# Designing a minibinder for archaeal ribonuclease P protein component 1

An exposed β-strand edge poses a mixed chemical problem. Its backbone offers hydrogen bonds only to a well-aligned partner, while the side chains around it vary in character. This site on archaeal ribonuclease P protein component 1 combines such an edge with leucine, valine and methionine, bordered by asparagines and positive charges. All structures and effects described here come from a prediction model, so real binding may differ.

Target sequence: MTADILRHELIGLEIEVVTSPNSSLVGIKGKIIDETRNTLRIQGRGKVLTIMKNAIVFRASIGGRIVEIDGSSIMGRPEDRIKK

Starting binder, 93 residues: HSRLLDHLEEAIEAAKKQAELAGDGPVEIEVLSEEEEVDSNGNEVIILLAEISGYLKAEIEIIRKGNTITVNMHWEDENGNEVFAPVQFTVSQ

Backbone model:
């Protein structure tokens, strides 16, 4: 399940944060508008947040299915992840 | 069990490593002040006022729950967007 997402472009996905060491991040919803080596940029309700990938587990809707992604598994450059 | 203060250097190092990952480069953290607190649930807390890489002012909240230490930090990037880079690690008793 998660192996296919590791090869998938994440920009454009609608997500919801499920867990985080920072409880203020839990429940945040938004669209991934950018991905760097180790961060995701999330467009929420009028504000953009940049969050370390390894700081969240989040749900994403992909192809009509809900997938739970551990952000630590997607650390590193997106081009390196997609190529594999 | 050990006190949170006994793990402060480890927490600062974890914060530095996490911030370096967020920015893809070396980070220096200069602690300007520290304050020990206890939160409403009885957890040990240390609040640091810090300067990150000479220009970013940050409040770093270090909380111990059992054997898990959480380091909460965030700052604004050059575009005014908040960057969140929390990290946690475990300690032996």
């Amino acid at each position: 399940m998660t192996a296919d997402i590791l090869r998938h472009e994440l920009i454009g996905l609608e997500i919801e944060v499920v867990t985080s060491p920072n409880s203020s991040l839990v429940g945040i919803k938004g669209k991934i508008i950018d991905e760097t080596r180790n961060t995701l940029r999330i467009q929420g309700r009028g504000k953009v947040l940049t969050i370390m990938k390894n700081a969240i587990v989040f749900r994403a809707s992909i192809g009509g299915r809900i997938v739970e992604i551990d952000g630590s598994s997607i650390m590193g450059r997106p081009e390196d992840r997609i190529k594999k | 069990h050990s006190r949170l203060l006994d793990h402060l250097e480890e927490a600062i190092e974890a914060a530095k490593k996490q911030a370096e990952l967020a920015g893809d480069g070396p980070v220096e953290i200069e602690v300007l002040s520290e304050e020990e607190e206890v939160d409403s649930n009885g957890n040990e807390v240390i609040i640091l006022l810090a300067e990150i890489s000479g220009y970013l002012k940050a409040e770093i909240e270090i909380i111990r729950k059992g054997n898990t230490i959480t380091v909460n930090m965030h700052w604004e990037d050059e575009n005014g967007n908040e960057v969140f880079a929390p990290v946690q690690f475990t300690v032996s008793q």

At the start, binder strand 5 pairs with the target backbone at T50 and M52. Binder helix 1 rests against target M52, and strand 4 reaches target P21, N22 and R41. Each round makes substitutions in the baseline, the best design so far, and is judged against it.

## Helix 1 and the strand edge

Round 1. What does L21M/D77Q, in helix 1 and strand 4, do?

Result: The pair is expected to reduce affinity and is dropped. Like leucine, binder M21 packs on target M52 and makes a backbone hydrogen bond to target N38. Neutral Q77, however, loses the salt bridge to target R41. Leaving that arginine without an acidic partner is a plausible cause, though neither substitution is tested alone.

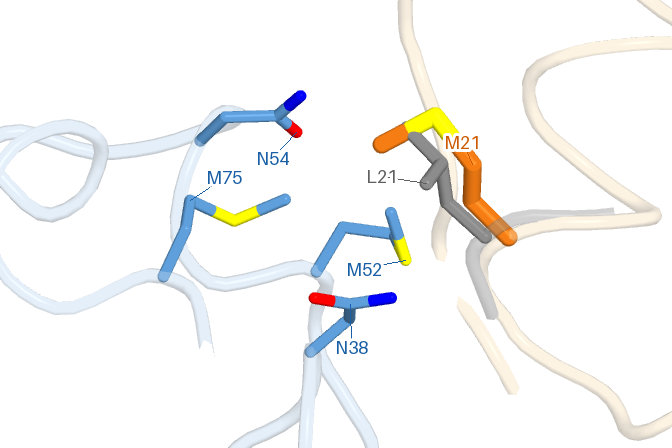
L21M beside target N38, M52, N54 and M75, with the old side chain gray, the new one orange and target residues blue. These views use one predicted model apiece and draw its polar contacts as dashes; the description keeps to bonds found in a majority of the models.

Round 2. How does L21F/A22V/D77N/P86R fare?

Result: It is a far poorer predicted binder, with no reliable placement on the target. It enlarges two helix residues facing target M52, removes the acid paired with target R41, and puts a charge where proline touches target N22, L25 and A55. Any of these could contribute.

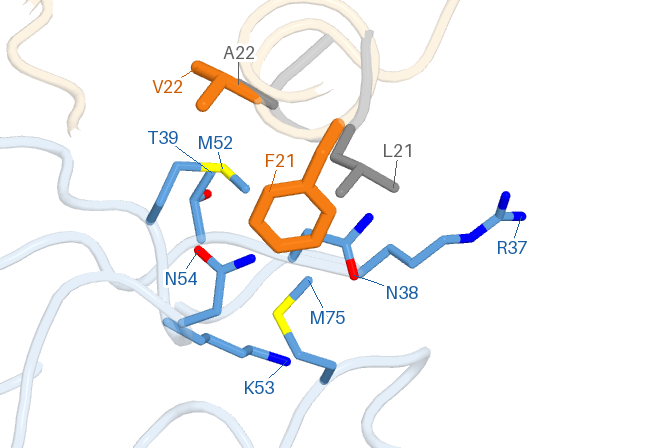
L21F and A22V near target N38, M52 and N54, with the variant overlaid on the baseline pose.

Round 3. What follows from N81D in strand 5?

Result: The predicted effect is positive, and D81 enters the baseline. Aspartate is nearly the same shape as asparagine and keeps the packing on target V48, while its charge adds a salt bridge to target R41. That pairing probably explains the gain. Binder D77 now has no steady target contact.

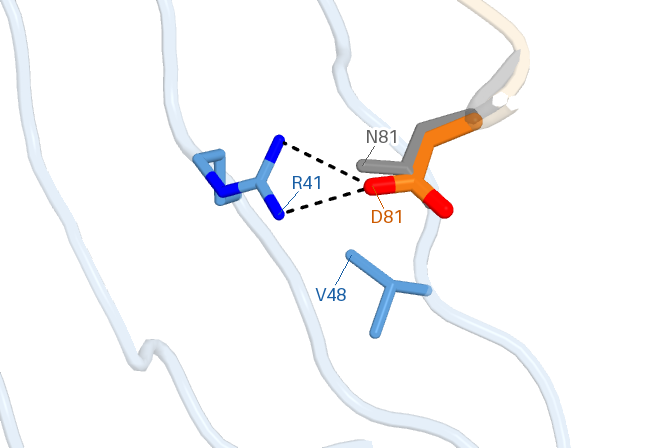
N81D with target R41 and V48.

Round 4. What is the effect of N72L/D77E/E82H/F84N, across strands 4 and 5?

Result: The variant is far inferior by the score, and its position on the target is uncertain. In the baseline, binder N72 touches target N22, while binder E82 and F84 supply the strand pairing. Polar asparagine at 84 may suit target L25 and L49 poorly, but its share of the loss is unknown.

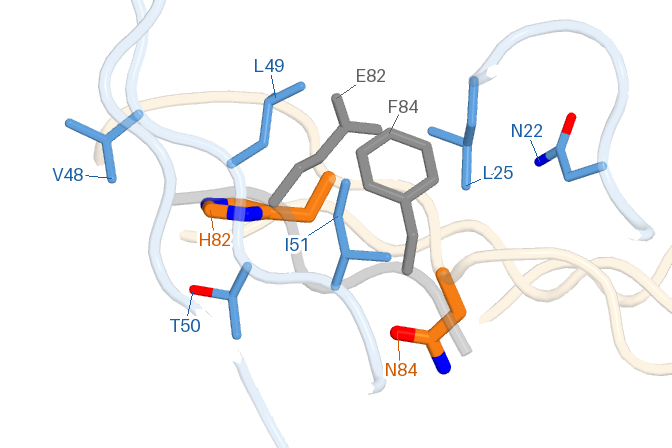
F84N and E82H near target L25, L49 and T50, with the variant superposed on the baseline pose.

Round 5. How does A22V/E82L, in helix 1 and strand 5, compare?

Result: It is a poorer predicted binder. Binder V22 still touches target M52, and L82 keeps the backbone bond to target T50 while adding packing on target L49. Yet binder Q18 loses target M52, and binder F84 loses target L49. The new side chains may displace their neighbours instead of adding useful surface.

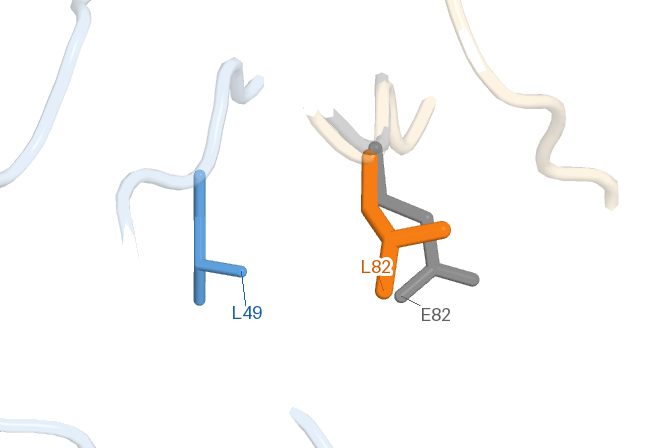
E82L beside target L49.

Round 6. What happens with A22V/N72T/D77Y/D81E?

Result: Expected affinity falls sharply, and the model finds no dependable arrangement. Glutamate keeps the charge at binder 81, but its extra length could upset the fit to target R41 and V48. The other three substitutions are equally open to suspicion.

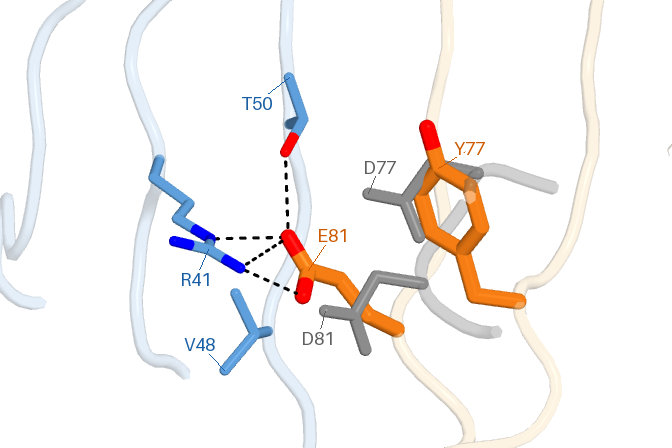
D81E and D77Y with target R41, V48 and T50.

## The scaffold and the helix face

Round 7. What comes of S2K/I47R, near the N terminus and in strand 2?

Result: The pair is superior by the score and joins the baseline. Both substitutions add positive charge, but neither position holds a steady target contact before or after. The contacts do not explain this gain.

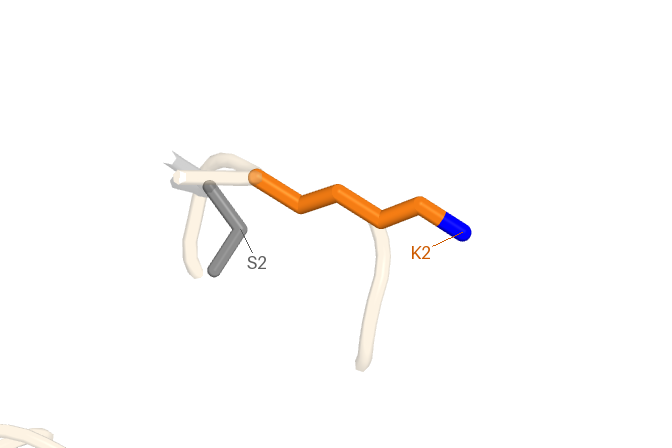
S2K, with no target residue near enough to be drawn.

Round 8. How does L21Y alone affect the design?

Result: It is expected to reduce affinity greatly. Binder Y21 retains the backbone bond to target N38 and the packing on target M52, while binder D81 loses contact with target V48. A rigid, hydroxyl-bearing ring may fit less well than leucine, though these small contact changes hardly account for so large a drop.

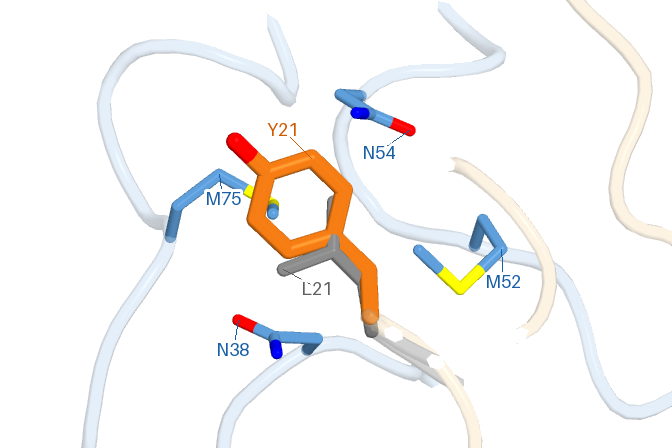
L21Y among target N38, M52, N54 and M75.

Round 9. What about the adjacent pair L21A/A22L?

Result: The predicted effect is strongly negative. Binder A21 keeps the backbone bond to target N38 but no longer reaches target M52, which L22 touches as alanine did. Moving the leucine one step along a helix also turns it by about 100 degrees, so it probably cannot replace the lost packing.

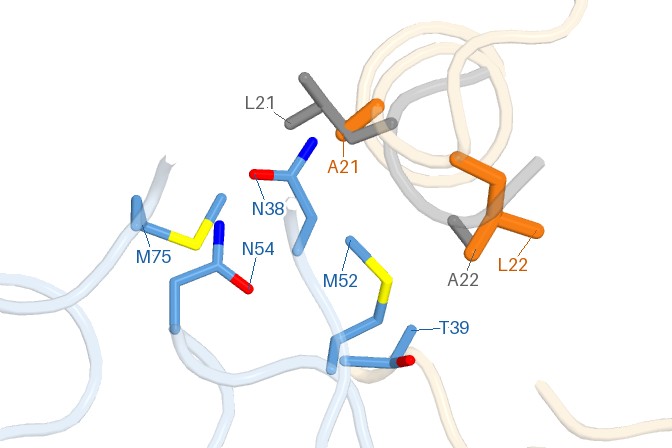
L21A and A22L near target N38, T39 and M52.

## Strand 5 and its neighbours

Round 10. Where does L21K/D81M/F84Y/P86N lead?

Result: This is a much poorer predicted binder, and it cannot be placed with confidence. The substitutions bring a charge to the position facing target M52, remove the acid facing target R41, add a hydroxyl near target L25, and replace the proline touching target N22 and A55. Their effects cannot be separated.

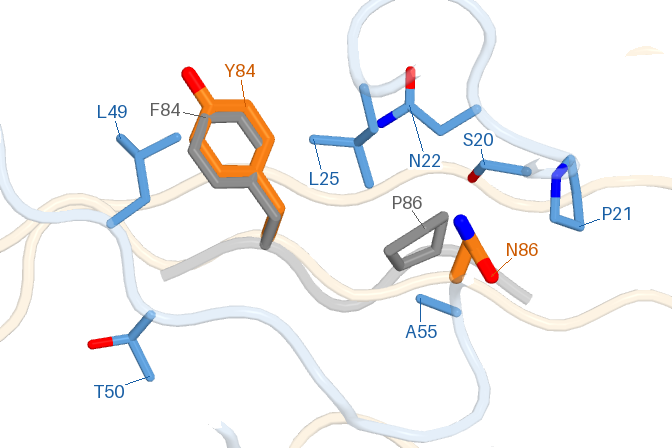
F84Y and P86N with target N22, L25, L49 and A55.

Round 11. What does F84V do by itself?

Result: Predicted affinity is essentially unchanged, so the baseline keeps F84. Valine, which favors β-strands, preserves the packing on target L25 and the backbone bonds to target T50 and M52. Binder E82 also gains contact with target L49. The aromatic ring appears dispensable.

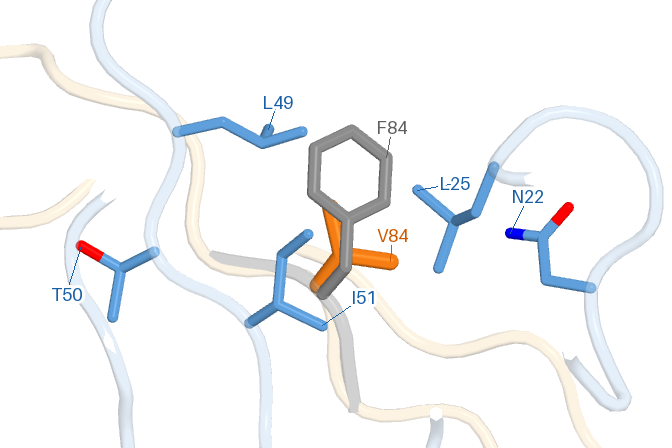
F84V near target L25, L49 and T50.

Round 12. How does L21F/E82K perform?

Result: By the score, it is far inferior. Binder F21 keeps leucine's contacts and adds target M75. K82 retains the backbone bond to target T50 but loses the salt bridge that E82 makes with target K47 in this baseline. Charge reversal may be costly, and so may the ring, given the response to L21Y.

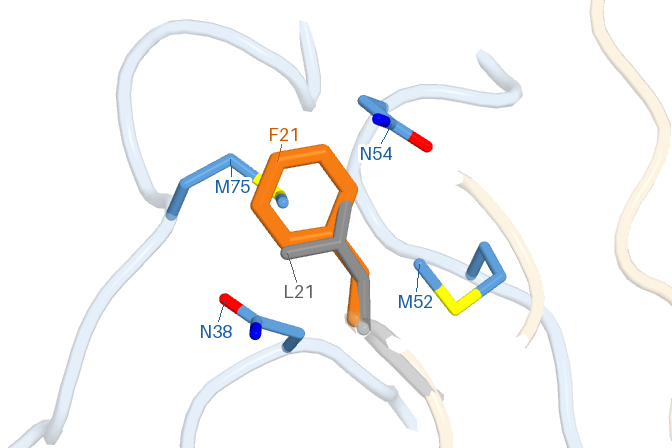
L21F with target N38, M52, N54 and M75.

Round 13. What is the outcome of G23F/H74S/N79R/F84V?

Result: The set is expected to enhance affinity, and all four substitutions are carried forward. Binder V84 keeps the strand pairing and packs on both target L25 and L49. Binder E82 gains target L49, and binder A85 gains target M52. F23 in helix 1 and S74 in strand 4 make no steady target contact, while loop residue R79 newly packs on target R41 despite their like charges. Closer strand packing may explain the gain, but F84V alone is neutral, and no single substitution can take the credit.

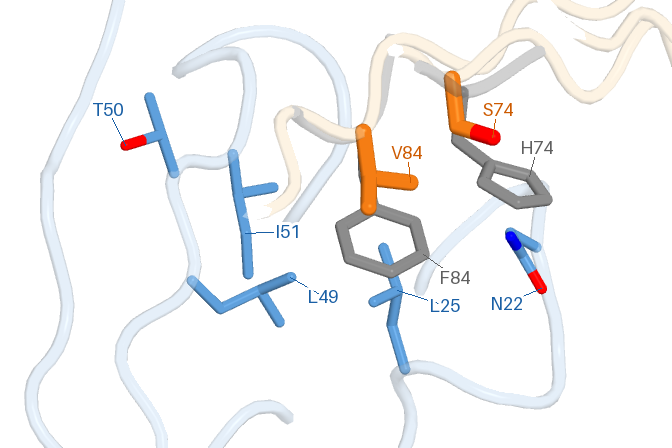
F84V and H74S with target L25, L49 and T50.

## The periphery and the central contacts

Round 14. What effect has K17Q/V38I, in helix 1 and strand 1?

Result: The score is about level, and the baseline stands. One substitution removes a charge and the other adds a carbon, both at binder positions with no steady target contact before or after.

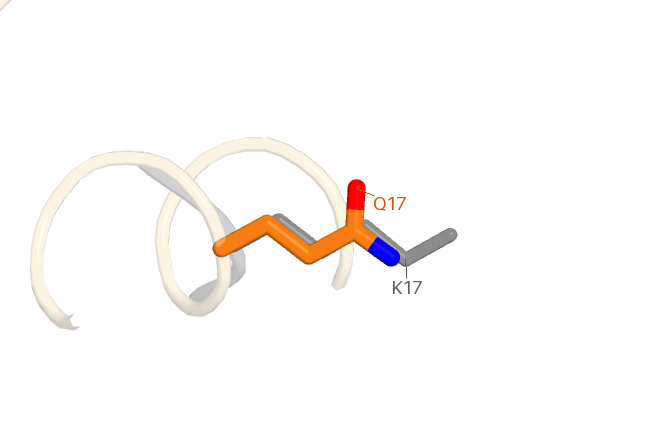
K17Q, with no target residue within drawing range.

Round 15. What does D77G do in strand 4?

Result: The predicted effect is neutral, and D77 stays. By now this aspartate only grazes target T50. With glycine, that touch disappears, binder D81 gains a hydrogen bond to target T50, and binder L21 reaches target M75. Unlike in round 1, D81 is available to pair with target R41, which probably makes the acid at 77 redundant.

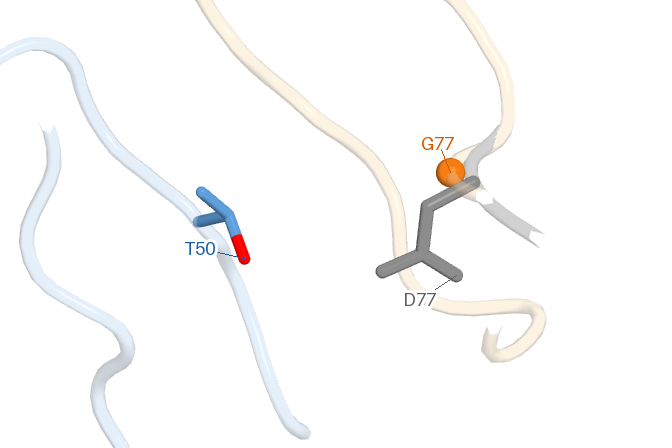
D77G beside target T50.

Round 16. How does L49E/S92P, in strand 2 and near the C terminus, turn out?

Result: It is a comparable predicted binder and is not adopted. A new charge and a backbone-restricting proline are substantial chemical changes, but neither binder position engages the target in either design.

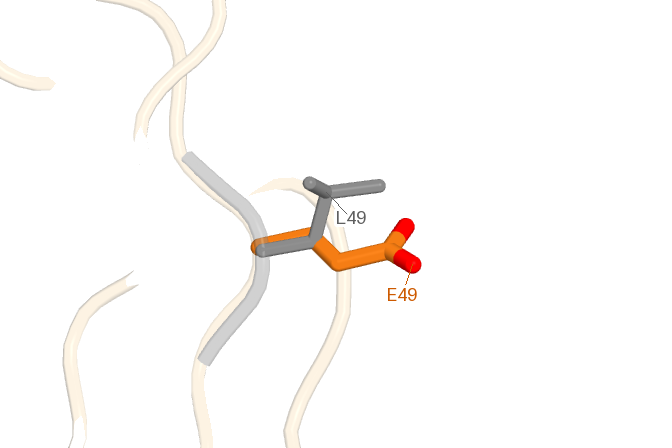
L49E in the binder, with no target residue close enough to show.

Round 17. What follows from L21S/A85L, in helix 1 and just after strand 5?

Result: A large loss of affinity is predicted, and the binder has no trustworthy placement. Both original residues pack on target M52. Small, polar serine may leave the methionine poorly covered, while leucine at 85 may crowd it.

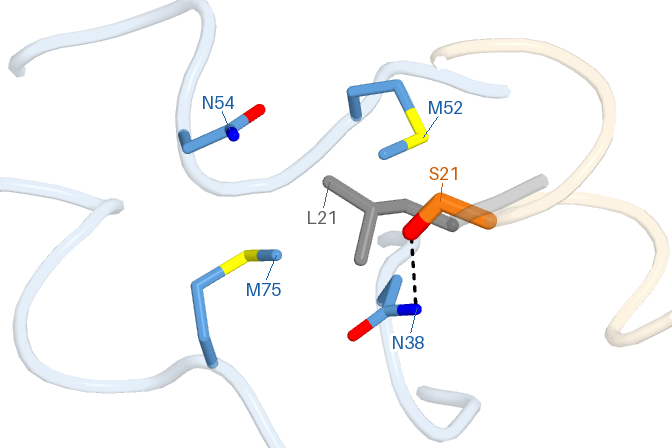
L21S near target N38, M52, N54 and M75.

Round 18. What about E28T, in a binder loop?

Result: Expected affinity stays much the same, so E28 remains. Neither glutamate nor threonine makes a steady target contact, which may be why losing the charge matters little.

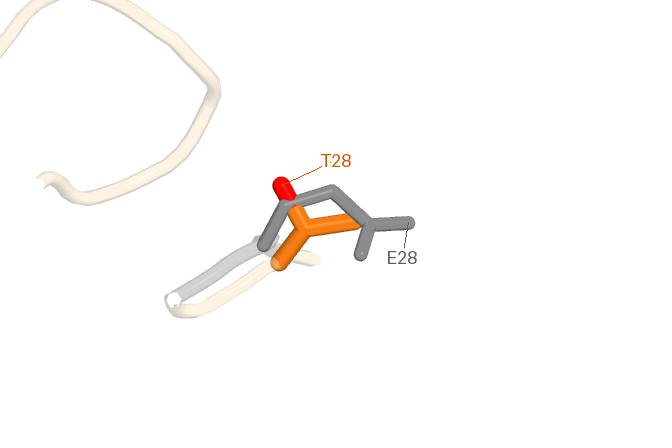
E28T, with no target residue near enough to appear.

Round 19. How does K17E/G25E/D39N/V84P compare?

Result: The predicted effect is strongly negative, with no reliable docked structure, and the set is discarded. Of these binder positions, only 84 steadily contacts the target. Proline lacks the backbone NH needed for its pairing with the target strand, making it the likeliest cause, though it is not tested alone.

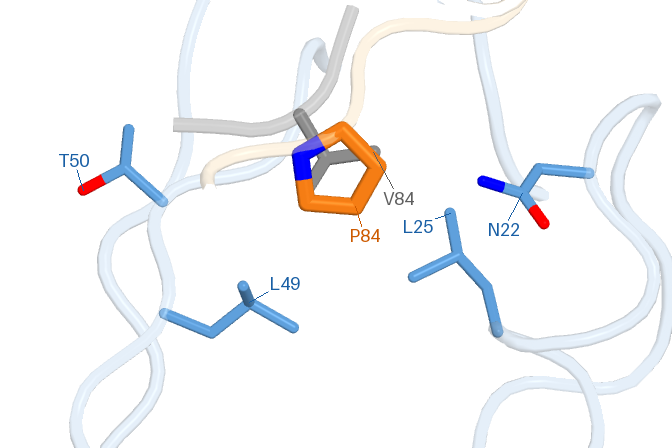
V84P near target N22, L25, L49 and T50, with the variant laid over the baseline pose.

## The whole interface

The best design comes from round 13 and carries S2K/G23F/I47R/H74S/N79R/N81D/F84V. It is a far better predicted binder than the start, and its interface is modelled with confidence.

Final binder: HKRLLDHLEEAIEAAKKQAELAFDGPVEIEVLSEEEEVDSNGNEVIRLLAEISGYLKAEIEIIRKGNTITVNMSWEDERGDEVVAPVQFTVSQ

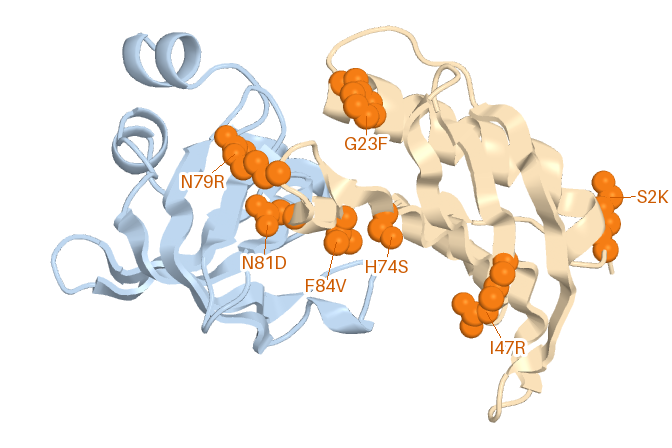
The final complex, with the target pale blue, the binder pale orange and side chains that differ from the start shown as orange spheres.

The predictions favor an intact strand pairing, through binder 82 and 84, with target T50 and M52. Position 84 suits a nonpolar side chain against target L25 and L49, and valine is enough. Sets containing asparagine, tyrosine or proline there fare badly, though other substitutions accompany each.

Around target M52, the model prefers leucine at binder 21, supported by Q18 and small alanines at 22 and 85. Every variant that replaces L21 or enlarges either alanine scores lower, although only L21Y is tested alone. Binder T70, N72, P86 and Q88 complete the surface against target P21, N22 and A55, with little evidence about alternatives.

Acids suit the positive border. Binder D81 pairs with target R41 and is the only predicted gain traced to a single substitution. In the final model, E82 pairs with target K47 and D24 with target R37, while R79 shows that a nearby like charge can be tolerated. Overall, the predictions favor keeping these acids and the compact nonpolar packing, and avoiding rings at 21, a positive charge at 82 and anything that interrupts the paired backbone.